# Antibody variants against a Cloeon dipterum replication protein A OB domain-containing protein

Target sequence: MDILCVRTLGENLKSLVGRNVVLMGFVQSVHSSNSSINLRTTDQIIVNVTFPDSLPDAPTGYIQVWGSVENQCTVNAEDYWQFTSEQPFDEKSYNGAVQAMTSLKDYIHSPQS

Starting Fv, with heavy (HC) and light (LC) chains each numbered sequentially: VH: EVQLVESGGGLVQPGGSLRLSCATSGYTSRFYYIHWMRQAPGKGLEWVAGIAPRSGRTSHNQRFMDRFTISVDKSTSTAYMQMNSLRAEDTAVYYCARTEMGLFIPDGVYFQVWGQGTLVTVSS VL: DIQMTQSPSSLSASVGDRVTITCRASQDIGFFLNWYQQKPGKAPKLLIYYEDFLESGVPSRFSGSGSGTDYTLTISSLQPEDFATYYCQQSLSTPLTFGQGTKVEIK

A model of the two together, with the target as the first chain:
């Protein structure tokens, strides 16, 4: 059963092979078919992300991807969401929040404002 | 505002079939999942299945896989559950519910939006 | 399958009482624990998700705590609108499973 996802960082992908994940990164390049991309994760790992169909528009900037981990550098995505904020994406804060959710729950709970 | 409306419940004889619908209205992101739960009269909640509407990927409680199947019509944002070979113990209120996966921290499957339910009664 | 066991199955309480409901998982489920409130004839309503996050619009008298296999929903000062049935639910793995419910009744 494959719709339950674990939000993770690129460094953890090899331990999550076969698991569904949520992964955030910057689109580094798009293959000419629009059916795969190279994503630079928020923790600076290059991951090939494949899609079941060619994307109608090439994604740009920061995107969030969810899908199954094929190996430490490949994710077979179901879908993505593209961020459109003009504010710079704060990778350090994002990575901290992800790690806190798995290690230091109180950190995530505290930043509410 | 997201709303879910179940329909298709009713009275059916044992061995019969019904198709339940779960229609979504209001704001709908493509990062959501639709799940079906059921509740027999006076009993607790039981998860039946879930579907990712964009891909059509499904997750099933194995208790029901042989008789219940779920699907989605992407063009209408409507999820369906086909129930076959119904038995008296399938008498329940059937709810659909929605969660958004992977957009915001904290993650997990938690059902923020529920429909009001549709009653299925299986009796002679 | 992960079994979720609630206790008590029912309790009687007065307005103003502190109410505690427990939920035990058959294995470690970490923070993947949610709580719901259900009133007769109505759909369940999410109260607490990810162990202790309060859903928007839920009064602060509701709180969640626990870890590993043992979880608690607390109502610090029971109000008339809190008489309902409460369910825990794990979201670590499929099949997603609920506790049997705890009915909170007027004393």

All structures and outcomes here are computed predictions, and no affinity has been measured.

## HC S59Y + L103P + D107E + LC S91N

Q: What's the likely effect of HC S59Y + L103P + D107E + LC S91N?

A: Likely no real change, so the parent stays. HC E107 in CDR-H3 keeps the salt bridge to target R7 and adds one to K105, while HC Y59 extends its packing from target I3 to M1 and D2. But the pose shifts and HC I105 leaves target R7 and M101, perhaps cancelling those gains.

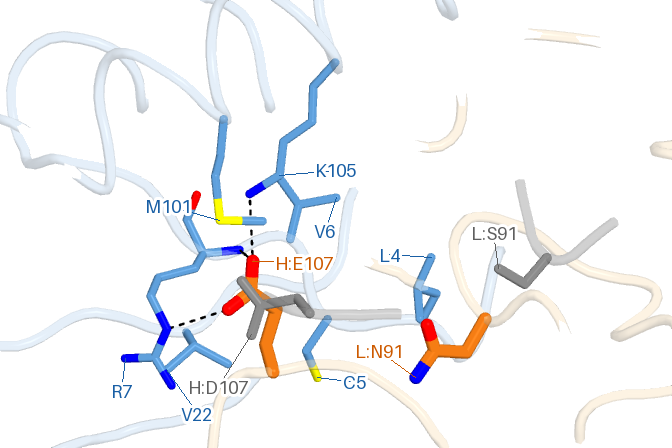
HC D107E and LC S91N near target L4, R7 and K105, with old side chains gray, new ones orange and target residues blue. These views use one predicted model apiece and draw its polar contacts as dashes; the discussion ignores those that don't recur across predictions.

## HC F31W + S55N

Q: Is HC F31W + S55N predicted to bind worse than the parent?

A: Yes, and it is dropped. In the parent, HC F31 in CDR-H1 rests on target W66 and D79, and HC S55 in CDR-H2 hydrogen-bonds to target E78. Larger side chains may crowd this strand surface, but the variant has no reliable pose to check.

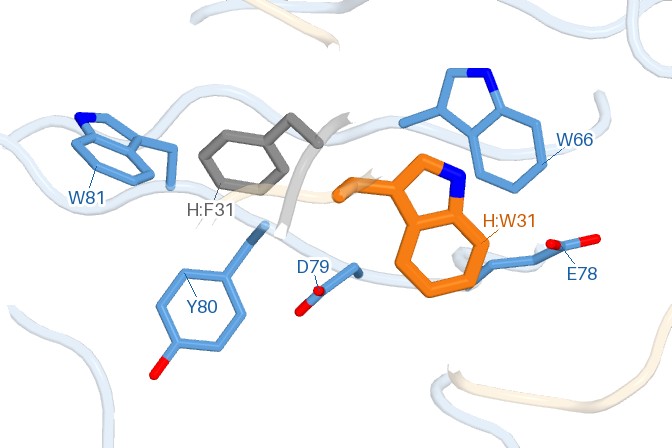
HC F31W near target W66, D79 and W81.

## HC F31I + LC F53R

Q: How does HC F31I + LC F53R compare with the parent in predicted affinity?

A: It falls short, with no dependable pose. HC F31I removes the ring lying against target W66, while LC F53R puts a positive charge in CDR-L2 near target K105. Repulsion is plausible, but the two effects cannot be separated.

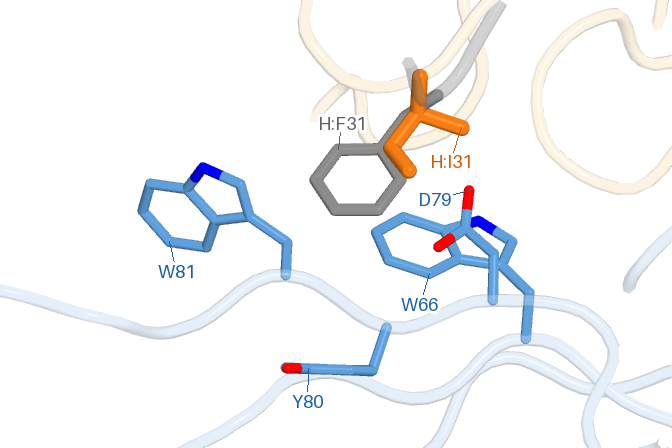
HC F31I near target W66, D79 and Y80.

## HC I51T + A52T + D107L + LC E51P

Q: What should we expect from HC I51T + A52T + D107L + LC E51P?

A: Likely a loss in predicted binding. The parent's HC D107 and LC E51 form salt bridges with target R7 and K105, respectively, and neither leucine nor proline can do that. This may explain the uncertain pose, since HC I51 and A52 have little target contact to lose.

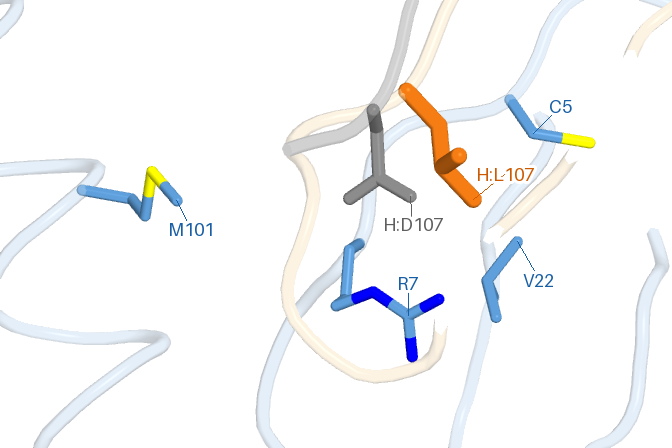
HC D107L near target C5, R7 and V22.

## HC R30E + R57T

Q: Does HC R30E + R57T weaken predicted binding?

A: Yes, it binds worse in the model, which cannot place it confidently. Threonine gives up the salt bridge from HC R57 to target E78 and is probably too short for its hydrogen bonds to D2 and N20. HC R30E also brings a negative charge near target D79, a possible repulsion.

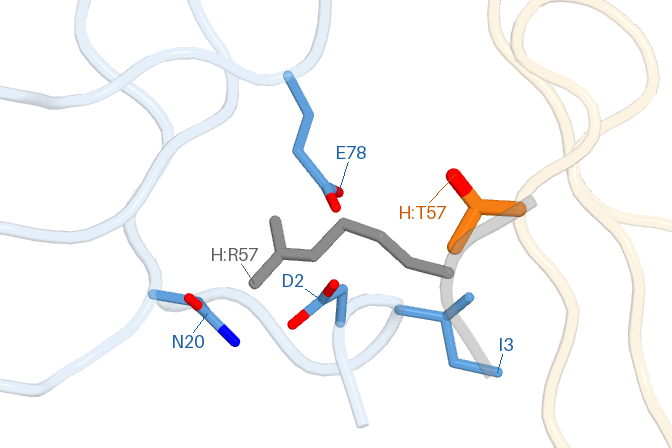
HC R57T near target D2, N20 and E78.

## HC I51L + A52R + S59F + V109Y

Q: Where does HC I51L + A52R + S59F + V109Y stand against the parent?

A: It falls short in predicted affinity. The parent's HC S59 and V109 sit against target I3 and L4 in the N-terminal loop, and HC A52 grazes target E78. Enlarging all three may overfill the interface, though no trustworthy pose confirms it.

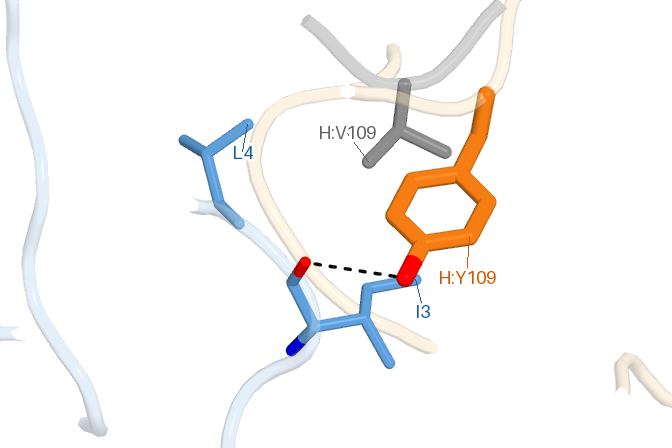
HC V109Y near target I3 and L4.

## HC F31Q + G102W + I105M + D107V

Q: What's the likely effect of HC F31Q + G102W + I105M + D107V?

A: A loss in predicted binding, with the pose unresolved. The parent's HC G102 hydrogen-bonds through its backbone to target R7 and Q64, a close approach that tryptophan may block. The other edits remove the HC D107 salt bridge and alter packing on target W66 and the helix bearing A97, so the cause is unclear.

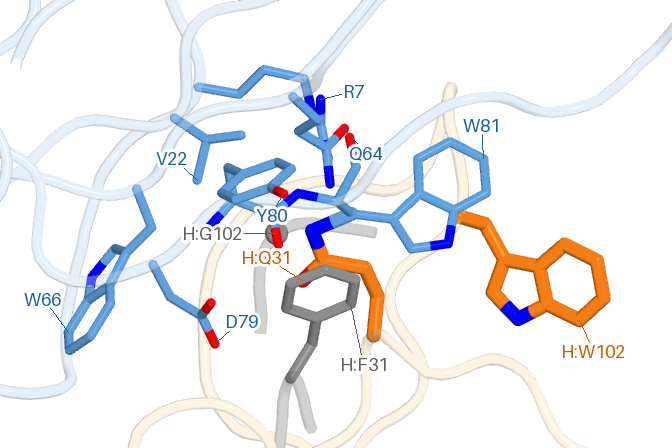
HC F31Q and G102W near target R7, Q64 and W66.

## HC Y33L + A52V + T58I + LC S91K

Q: Is HC Y33L + A52V + T58I + LC S91K expected to be a worse binder than the parent?

A: No, it is predicted to bind about the same, and the parent stays. HC L33 keeps target I3 and joins HC V52 in nonpolar packing on target W66. As the pose shifts, HC F104 gains target Y94 and A97, but HC G102 loses its bond to target Q64 and HC L103 trades target W81 for F89. The exchanges appear to balance.

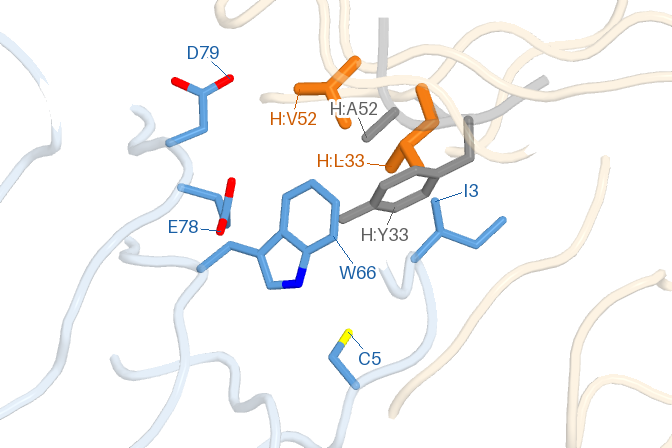
HC Y33L and A52V near target I3 and W66.

## HC R30P + I105Y + LC E51D + F53I

Q: How does HC R30P + I105Y + LC E51D + F53I measure up to the parent?

A: Its predicted binding is weaker. The parent's HC I105 nestles among target R7, Y94, A97 and M101, where tyrosine may be too large. LC E51D keeps its charge but shortens the reach toward target K105. Without a credible pose, both explanations are tentative.

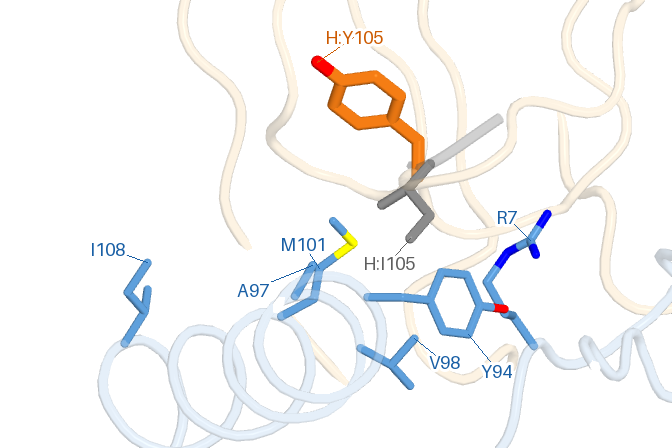
HC I105Y near target R7, Y94, A97 and M101.

## HC D107T + LC Y50F + S93M + L96I

Q: What is HC D107T + LC Y50F + S93M + L96I likely to do?

A: It is predicted to weaken binding, and no firm pose emerges. HC D107T removes the charge paired with target R7, and LC Y50F strips the hydroxyl from a ring lying on target M101 and K105. LC S93 and L96 only brush target L4. Every variant so far without an acid at HC 107 has fared worse, though always alongside other edits.

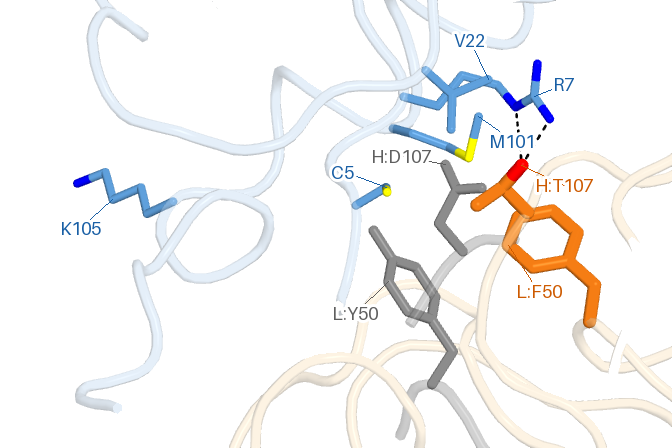
HC D107T and LC Y50F near target R7, M101 and K105.

## HC S59V + L103H

Q: Is HC S59V + L103H expected to bind worse than the parent?

A: Yes, by prediction, and its placement is uncertain. The parent's HC S59 touches target I3, and HC L103 packs on target W81. Polar histidine may suit that aromatic surface less well than leucine or proline, but valine's part is unknown.

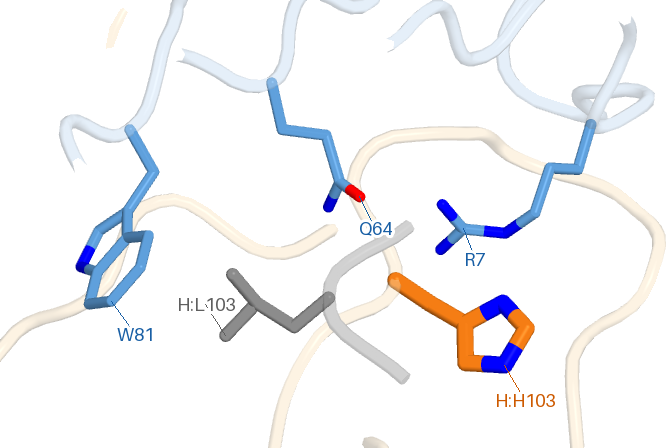
HC L103H, laid onto the parent's pose, near target R7, Q64 and W81.

## HC S29D + F31I + Y33F + LC F31Y

Q: How does HC S29D + F31I + Y33F + LC F31Y compare with the parent?

A: It outperforms the parent in predicted binding and takes its place. In a shifted pose, HC D29 hydrogen-bonds to target W81, where serine made no steady contact. HC I31 keeps target W66 and D79 and adds Y80 and W81, HC F33 moves from target I3 to W66, and LC Y31 stays on target K105.

Fuller coverage of the aromatic strand residues may outweigh the lost hydrogen bonds from HC S55 and R57. HC F31I also appeared in a variant predicted to bind worse, so its accompanying edits evidently matter.

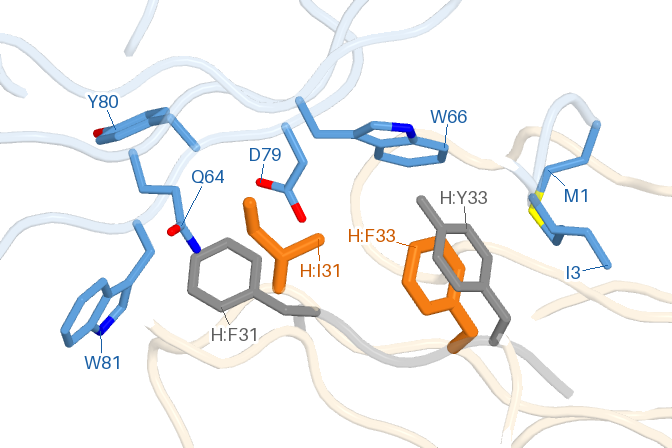
HC F31I and Y33F near target W66, D79, Y80 and W81.

## HC T58S + I105P

Q: What's the likely effect of HC T58S + I105P?

A: A large gain in predicted binding, making this the new parent. In the previous parent's shifted pose, HC I105 only grazes target R7. Proline packs on R7 and on A97, V98 and M101 of the target helix, and its compact ring may also stiffen CDR-H3. A few contacts elsewhere go, including HC P106 on target M101. HC 58 stays peripheral, so proline is the likelier cause, though it is not tested alone.

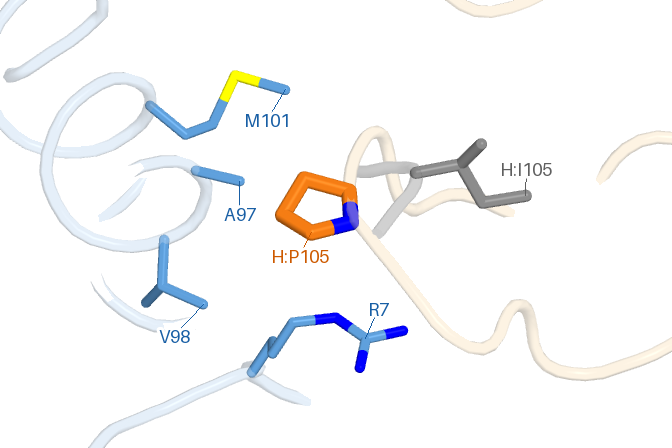
HC I105P near target R7, A97, V98 and M101.

## HC P53M + R57S + V109I + LC L92D

Q: Is HC P53M + R57S + V109I + LC L92D modelled as a worse binder than the parent?

A: No, it is predicted to bind better and becomes the parent. HC R57S swaps broad packing and a salt bridge with target E78 for a hydrogen bond to that residue. HC S55 regains its own bond to E78, and HC S59 bonds to target D2 and the I3 backbone, perhaps because the smaller side chain lets CDR-H2 settle closer. HC I109 adds target I3 to its L4 contact, while HC M53 and LC D92 make little or no contact.

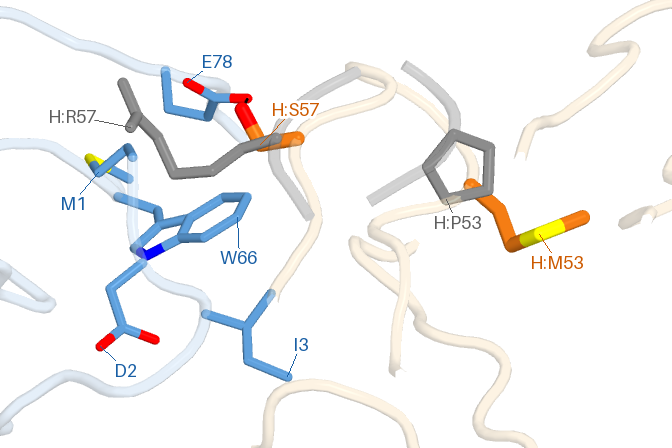
HC R57S and P53M near target I3, W66 and E78.

## HC P105T + I109L

Q: How does HC P105T + I109L fare against the parent?

A: It falls short in predicted affinity. HC T105 makes a backbone hydrogen bond to target R7 but loses proline's packing on the helix, and neighboring CDR-H3 contacts with target Q64 and W81 go too. HC L109 still touches target I3 and L4, so the lost nonpolar fit at HC 105 is the likelier cause.

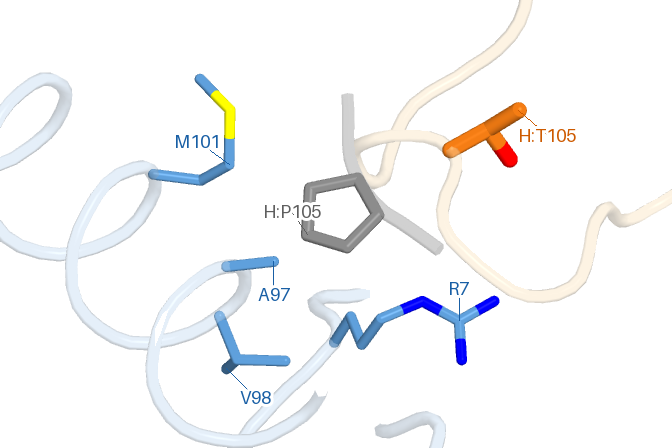
HC P105T near target R7, A97, V98 and M101.

## HC R54K + S58R

Q: What should we expect from HC R54K + S58R?

A: Likely a loss in predicted binding, so the parent stays. HC K54 keeps the hydrogen bond to the target Y80 backbone but loses the salt bridge to D79, suggesting that arginine's broad charged group bridges both better. HC R58 adds no firm contact, and HC S59 loses its bond to the target I3 backbone.

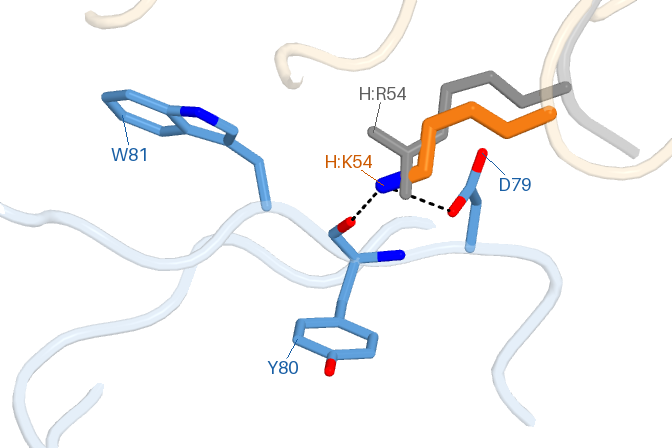
HC R54K near target D79, Y80 and W81.

## HC S55T + S57T + S59M + F104L

Q: Does HC S55T + S57T + S59M + F104L weaken predicted binding?

A: Yes, and it is dropped. HC T57 keeps its hydrogen bond to target E78, but HC T55 does not. HC M59 packs on target D2 and I3 without serine's hydrogen bonds, and HC L104 still touches target Y94. The added packing apparently cannot replace the lost polar contacts.

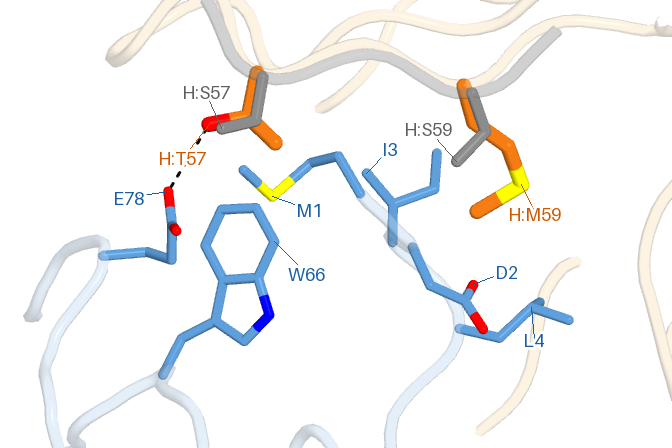
HC S59M and S57T near target D2, I3 and E78.

## What the target wants from a binder

The best design carries HC S29D + F31I + Y33F + P53M + R57S + T58S + I105P + V109I and LC F31Y + L92D. It has a confidently modelled interface and is predicted to bind far better than the start.

Final sequence: VH: EVQLVESGGGLVQPGGSLRLSCATSGYTDRIYFIHWMRQAPGKGLEWVAGIAMRSGSSSHNQRFMDRFTISVDKSTSTAYMQMNSLRAEDTAVYYCARTEMGLFPPDGIYFQVWGQGTLVTVSS VL: DIQMTQSPSSLSASVGDRVTITCRASQDIGYFLNWYQQKPGKAPKLLIYYEDFLESGVPSRFSGSGSGTDYTLTISSLQPEDFATYYCQQSDSTPLTFGQGTKVEIK

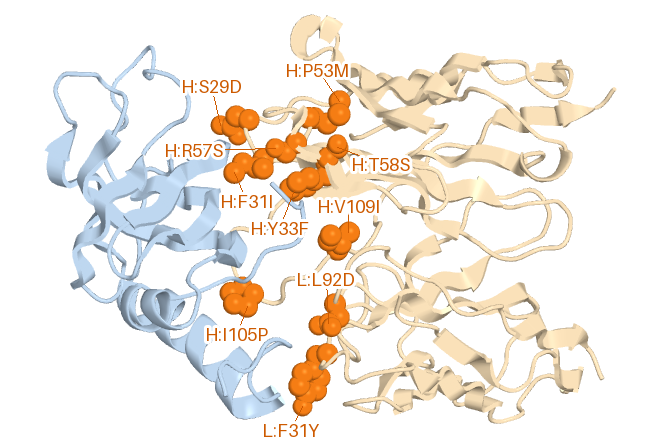
The final complex, with the target pale blue, the binder pale orange and side chains that differ from the start as orange spheres.

Because edits always come in groups, individual preferences are inferences. In CDR-H3, the predictions favor compact, nonpolar proline at HC 105 against target A97, V98 and M101. They also favor glycine at HC 102 beside target R7 and Q64, an acid at HC 107 for R7, and aliphatic residues at HC 103 and 109 for target W81 and I3/L4, respectively.

Along the target's strands, they favor nonpolar HC I31 and F33 on W66, HC D29 bonding to W81, and HC R54 pairing with D79. Small serines at HC 55, 57 and 59 supply hydrogen bonds to target E78, D2 and I3. Target K105 is met by aromatic LC Y31 and Y50 and acidic LC E51 and D52.

The predictions argue against removing the acids that face target R7 and K105, putting bulky aromatics at HC 102 or 105, and trading the final CDR-H2 hydrogen bonds or salt bridge for extra packing.